The target is a DUF550 domain-containing protein from Pseudomonadota, and the sequence used here may be one domain of it. Its binding site lies mainly along a helix where small alanines sit among charged and polar side chains, and it extends into the loop that follows.

Target sequence: MPSEVWPRLTSGTPFDFHAHLVRQAKFSRNTFGPGRRTQGVSDHIRKELAEIAEAPDDLEEWIDVVILALDGAWRTGASPEQIIATLKAKQAKNEARTWPDWRTADPNKAIEHSKETAP

Starting design, a 77-residue minibinder: SYELQRRYLDELGEVIGITARAAPDNPEIQAIKGRFEAFVEQFERNHRENPSYELDESLFDELDGLNSGVLKAAAAQ

The predicted pose of the binder on its target:
Amino acid sequence: MPSEVWPRLTSGTPFDFHAHLVRQAKFSRNTFGPGRRTQGVSDHIRKELAEIAEAPDDLEEWIDVVILALDGAWRTGASPEQIIATLKAKQAKNEARTWPDWRTADPNKAIEHSKETAP
Amino acid sequence: SYELQRRYLDELGEVIGITARAAPDNPEIQAIKGRFEAFVEQFERNHRENPSYELDESLFDELDGLNSGVLKAAAAQ
Repeated sequence: MPSEVWPRLTSGTPFDFHAHLVRQAKFSRNTFGPGRRTQGVSDHIRKELAEIAEAPDDLEEWIDVVILALDGAWRTGASPEQIIATLKAKQAKNEARTWPDWRTADPNKAIEHSKETAP
Repeated sequence: SYELQRRYLDELGEVIGITARAAPDNPEIQAIKGRFEAFVEQFERNHRENPSYELDESLFDELDGLNSGVLKAAAAQ
């Protein structure tokens, strides 16, 4: 059962992702400037993907990509509320679609959703 | 399943709702909200008539269009 793989803490305040997004956007704007920075952010993500390839068990390298993606997201003009709602909607969409059996897919390639169901 | 597709409609409804509340005077965003609400009503009617009814890929594409349209319209104002 997935929920039994990691022990749950019995106390503590849940992480406030909304507050985190506000803090990150403020930090990023003050430190790296306003604007879309699409090419710069994308270039940085590409460099982090190379770091992941060299150290795939290093959680921090994966989290660097998450932080960079969120930096790109606020720069679109999206509010923290819109970012959170879009994240939840994207996950729900993926859960609602049909996917091929991963055991028959190339483990080194992205798995694509199923495009057709026979009538 | 119905439950998973309903959850997706609920979450997408939240995206559209947040966006529409932030732009109450934007007619394009309000029109997309209306089209999404009509889509959900039709989905529920179809499911009531046929409990095996599910979204197909063309309907997912329609929902994708509403989502990208509302976010694009919001980014443009």

The binder's first helix runs along the target from E81 to A96, while its third helix meets target K93, A96 and R97. All structures and outcomes here are computed, and none is measured in an experiment. Each trial makes one or more substitutions in the reference, meaning the best design so far, and is judged against it.

Is L12->I expected to hurt or help binding to the target?

Prediction: It hurts, by a large margin. In the binder's first helix, leucine and isoleucine alike only graze target A89. New contacts appear elsewhere, including a salt bridge from binder D61 to target R97, so the contacts do not explain the loss. Isoleucine branches close to the backbone and may suit this helix less well.

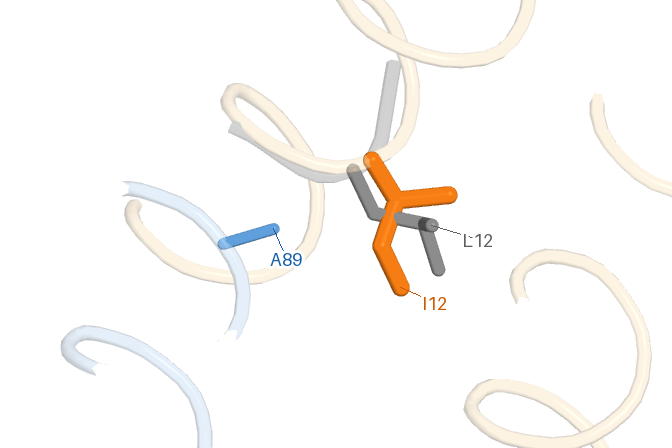
L12->I beside target A89, with the old side chain in gray, the new one in orange and the target in blue. Each close-up shows one of several predicted models, with close polar atoms joined by dashes; some don't hold up in repeat predictions, and the text doesn't count them.

Weaker or stronger in the model: the binder with Y8->D?

Prediction: Much weaker. Y8, in the first helix, lies against target A92 and K93, and with aspartate the binder cannot be placed reliably. A short, charged side chain probably cannot replace a ring that covers an alanine and the hydrocarbon stem of a lysine.

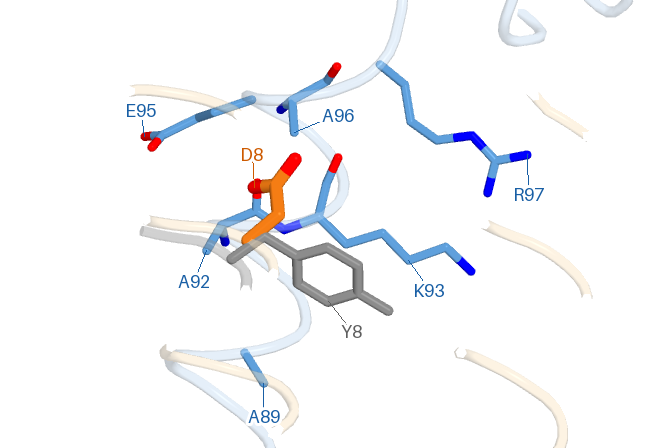
Y8->D laid onto the reference pose, near target A89, A92, K93 and A96.

Would you classify E11->V as likely to enhance affinity, reduce it or be neutral?

Prediction: Affinity-reducing. E11, in the first helix, rests on target K88, A89 and A92 and forms a salt bridge with K88. Valine still touches K88 and A89 but gives up A92 and the charge pairing. A salt bridge gained between binder R7 and target E95 apparently does not compensate.

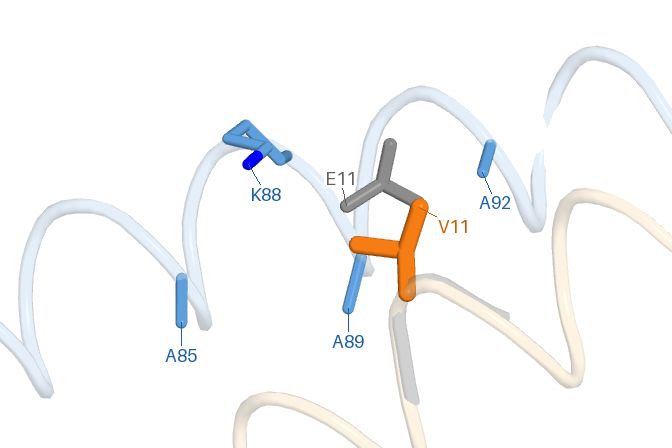
E11->V with target A85, K88, A89 and A92.

Does Q5->N weaken the modelled interaction?

Prediction: No, it is essentially unaffected. Both amides sit in the first helix and just brush target A96, so shortening the side chain probably costs little. The bridge from binder R7 to target E95 appears here too, and the starting design remains the reference.

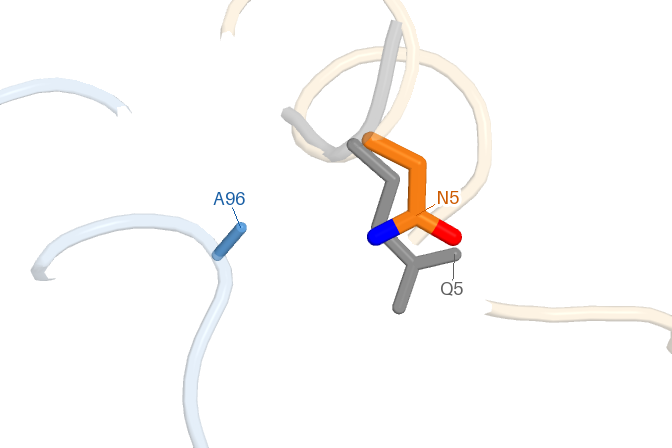
Q5->N beside target A96.

Y8->W + I18->Y: keep or toss, on predicted binding?

Prediction: Toss; binding worsens greatly. In the reference, these first-helix residues sit far apart, Y8 on target A92 and K93, and I18 on target E81. The variant has no dependable bound arrangement. The larger rings may fit poorly between the helices, but neither substitution can be blamed separately.

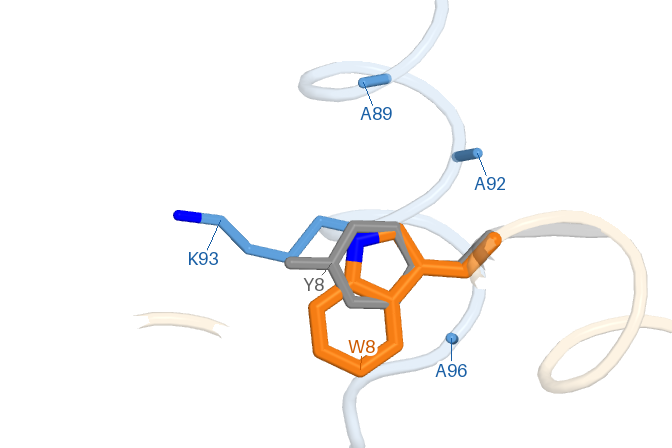
Y8->W with target A89, A92, K93 and A96.

Should we expect A74->L to hurt or help binding?

Prediction: Neither. Alanine in the binder's third helix makes only glancing contact with target Q82, and leucine does the same. Extra hydrocarbon seems to offer little to this polar neighbor.

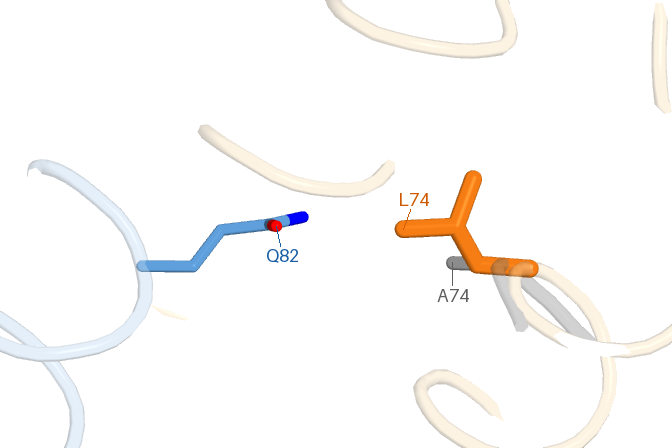
A74->L beside target Q82.

Is predicted binding weaker or stronger with N67->L?

Prediction: Stronger, and this variant becomes the reference. N67, in the third helix, has no lasting contact with the target. Leucine lightly touches target K90, and binder V15 gains packing against target T86. A nonpolar residue that favors helices may settle this part of the binder, since its direct contact seems too faint to explain the gain.

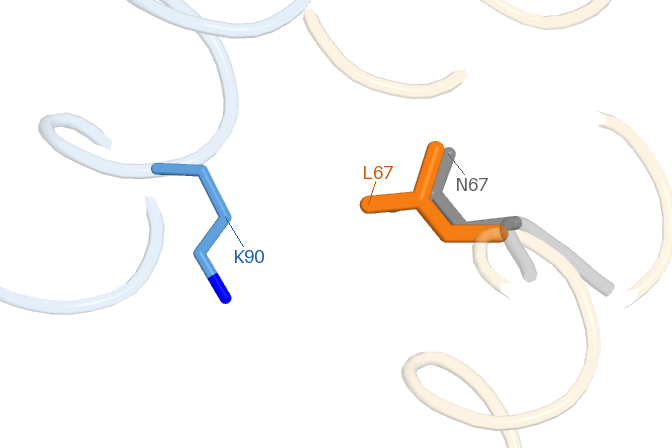
N67->L beside target K90.

Is Y8->V + T19->S computed to be affinity-enhancing, affinity-reducing or neutral?

Prediction: Strongly affinity-reducing. In the first helix, serine preserves the hydrogen bond from T19 to target Q82. Valine keeps target A92 and K93 but misses A89, which Y8 reaches in this reference. Binder D64 gains contacts, while E11, V15 and E57 each give up contact. Losing the ring is a plausible cause, although the paired substitution leaves that unproven.

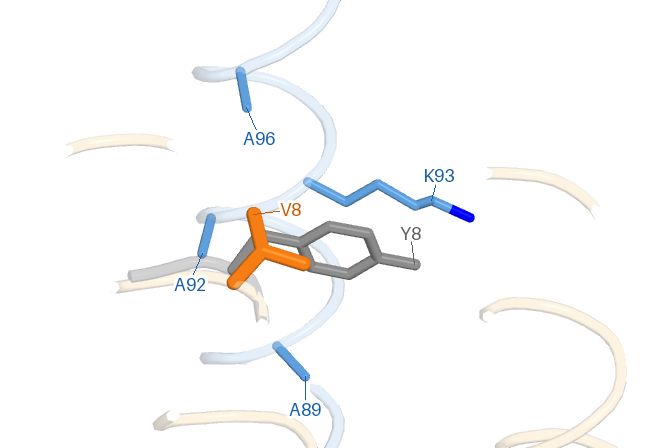
Y8->V with target A89, A92, K93 and A96.

Does L4->A + E11->D weaken the predicted interaction?

Prediction: Yes, it weakens it. Both first-helix side chains get shorter. Alanine retains leucine's contact with target A96 but loses E95. Aspartate still lies against target K88, A89 and A92, yet forms no salt bridge with K88. Either loss could matter, and the second shows that keeping a charge need not preserve its pairing.

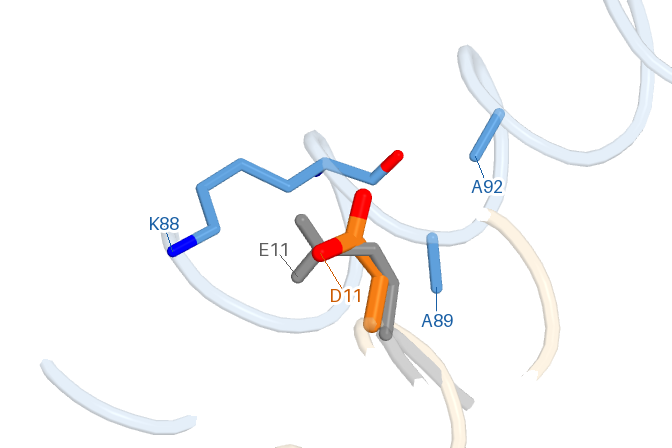
E11->D with target K88, A89 and A92.

L4->E + D64->G: keep or toss, going by modelled binding?

Prediction: Toss; binding worsens sharply. Glutamate touches target E95 and A96 as leucine does, but brings a negative charge next to E95. In the third helix, glycine loses the salt bridge from D64 to target K93 and scarcely reaches that residue. Repulsion, the missing bridge and a more flexible helix could all contribute.

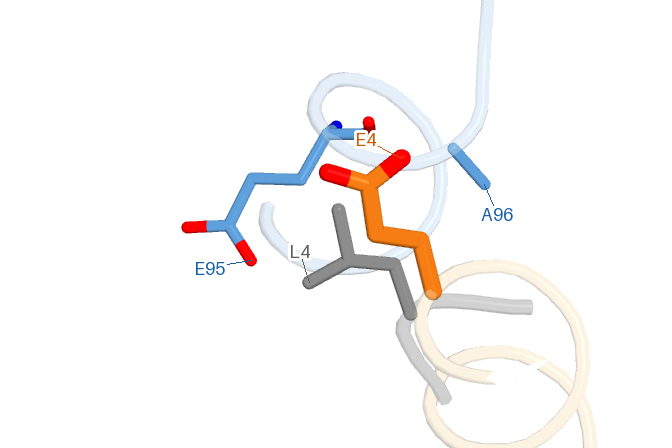
L4->E beside target E95 and A96.

Is Y8->D + D64->E predicted to hurt or help binding?

Prediction: It hurts badly. In the reference, binder Y8 covers target A89, A92 and K93, while binder D64 pairs with K93. The variant yields no trustworthy placement. This echoes Y8->D alone, and the longer acid at position 64 brings no rescue.

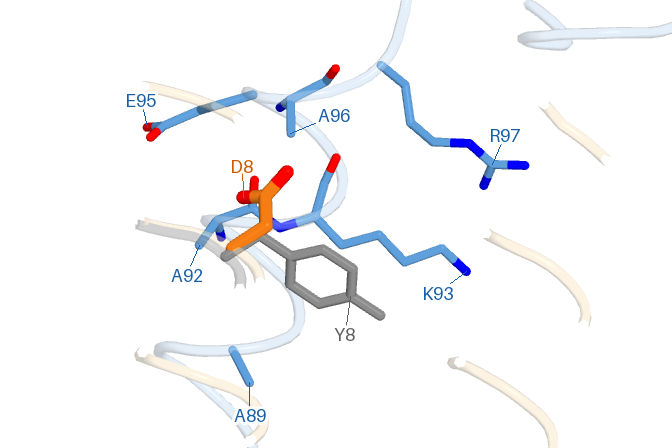
Y8->D overlaid on the reference pose, with target A89, A92, K93 and R97.

Weaker or stronger, as computed: the binder with S58->A?

Prediction: Neither. This third-helix position makes no sustained target contact as serine or as alanine, so the hydroxyl appears dispensable. The reference stays as it is.

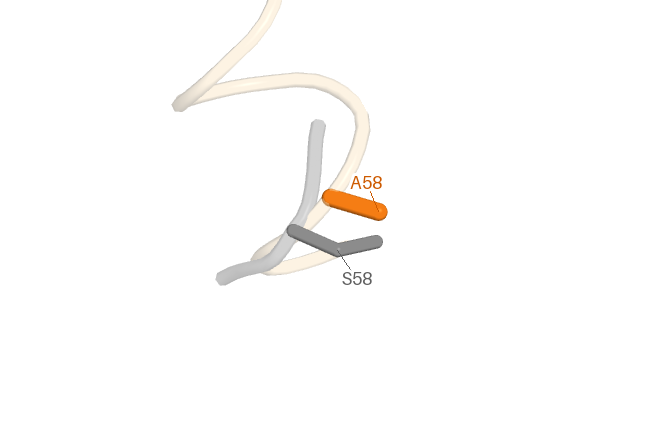
S58->A, with no target residue near enough to draw.

How would you class the expected effect of R7->Y + E57->R on affinity: enhancing, reducing or neutral?

Prediction: Affinity-reducing. In the first helix, tyrosine trades the salt bridge from R7 to target E95 for packing on A92. In the third, E57 pairs with target R97, hydrogen-bonds to H113 and touches S114, whereas arginine meets target E116 through packing and a backbone hydrogen bond. Binder V15 also loses target T86. The new contacts seem a poor exchange for complementary charges, though each substitution's share is unknown.

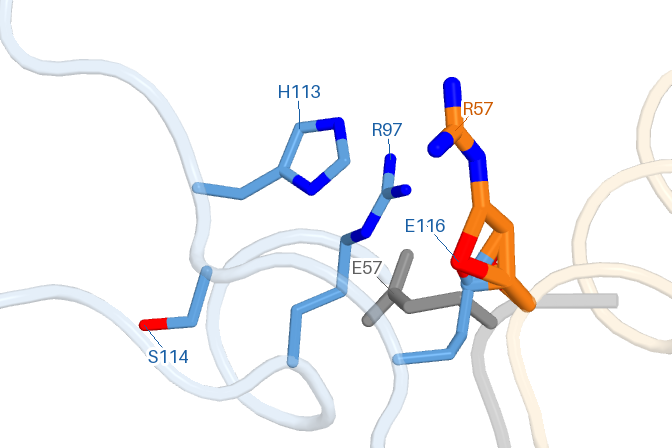
E57->R with target R97, H113, S114 and E116.

Does G34->A weaken the computed interaction?

Prediction: No, it stays about the same. Position 34 lies in the binder's second helix, where neither residue engages the target. Binder E57 gains packing against target H113, with no evident benefit.

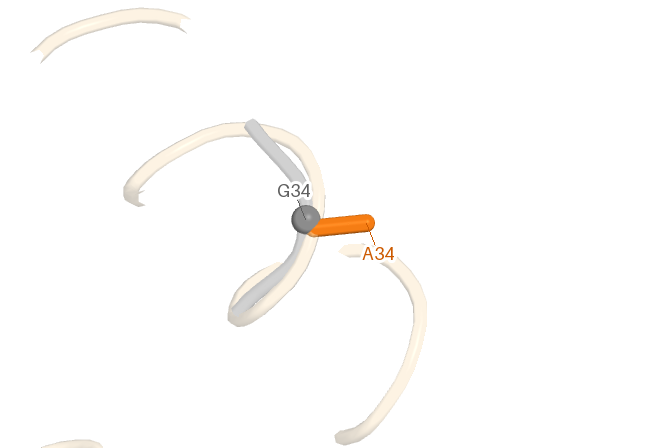
G34->A, with no target residue within drawing range.

S58->A + A74->S: keep or toss, for expected binding?

Prediction: Keep; binding improves, and both third-helix substitutions join N67->L in the reference. Position 58 still has no stable target contact, but S74 turns a faint touch on target Q82 into a hydrogen bond. Binder E57 loses its hydrogen bond to target H113. Since S58->A alone is neutral, S74 is the likelier source of the gain, offering a hydroxyl that alanine and leucine both lack.

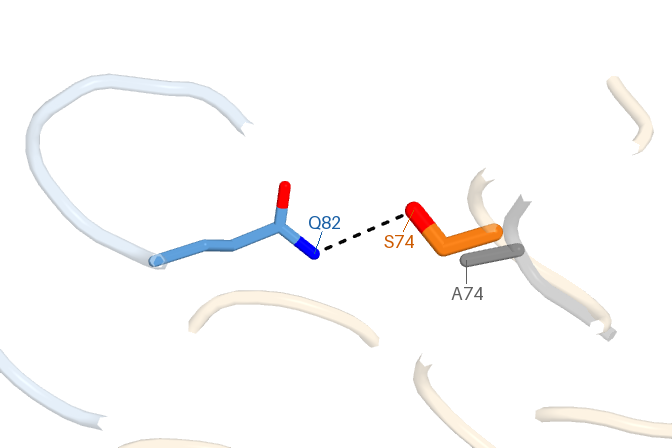
A74->S beside target Q82.

Is modelled binding weaker or stronger with L4->K + F60->L?

Prediction: Weaker. Lysine in the first helix keeps contact with target E95, without a salt bridge, and loses A96. In the third helix, F60 spans target K93, A96 and R97, while leucine holds only R97, adding a backbone hydrogen bond. Reduced nonpolar coverage may be the cost, even though binder Y8 now reaches target A96 and binder D61 and D64 gain contacts.

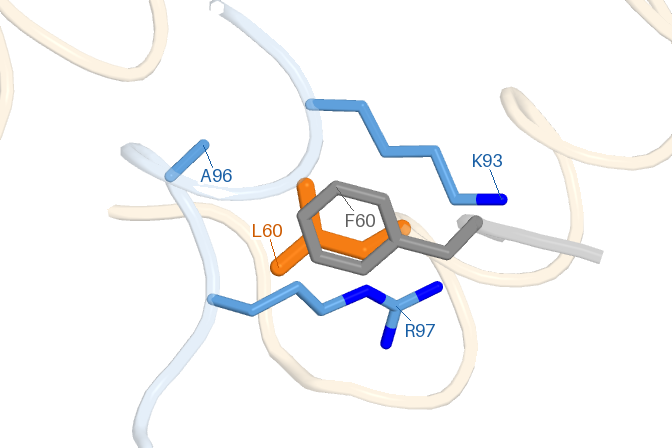
F60->L with target K93, A96 and R97.

Would you expect R7->H + L55->A to hurt or help binding?

Prediction: It hurts. Histidine in the first helix loses the salt bridge from R7 to target E95 and only skims A92 and E95. Position 55, in a binder loop, has no persistent target contact either way. The lost bridge fits the result, but removing leucine could also disturb the binder's own fold.

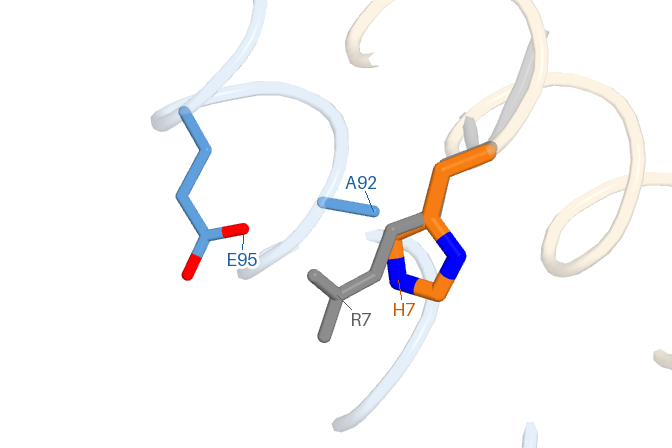
R7->H beside target A92 and E95.

The best design overall carries S58->A + N67->L + A74->S. It has a confidently modelled interface and is predicted to bind far better than the starting design.

Final sequence: SYELQRRYLDELGEVIGITARAAPDNPEIQAIKGRFEAFVEQFERNHRENPSYELDEALFDELDGLLSGVLKASAAQ

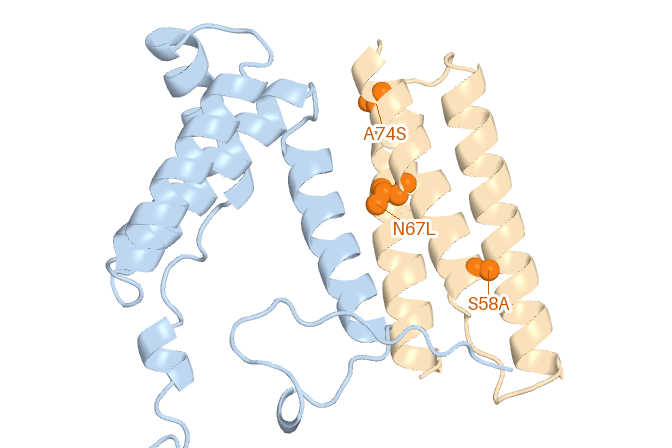
The final complex, with the target in pale blue, the binder in pale orange and the side chains changed by S58->A + N67->L + A74->S as orange spheres.

Against this target, the predictions favor a binder that covers the alanine-rich helix with well-fitted nonpolar and aromatic side chains. Binder Y8 lies over target A92 and K93, binder L4 and F60 cover target A96, and binder V15 and I18 continue the packing toward target A85 and E81. Leucine is preferred to isoleucine at binder position 12 and to asparagine at 67, despite little direct contact.

Around that patch, the predictions favor complementary charges with enough reach: binder R7 for target E95, binder E11 and E14 for target K88, binder D64 for target K93, and binder E57 for target R97. Small hydroxyl side chains at binder positions 19 and 74 supply hydrogen bonds to target Q82.

They argue against replacing Y8, since every variant tried with aspartate, valine or tryptophan there fares far worse. They also discourage breaking the salt bridges, shrinking L4 or F60, and placing a charge at position 4, though much of that evidence comes from paired substitutions. The single changes Q5->N, G34->A and S58->A, at or beyond the edge of the interface, are predicted to matter little.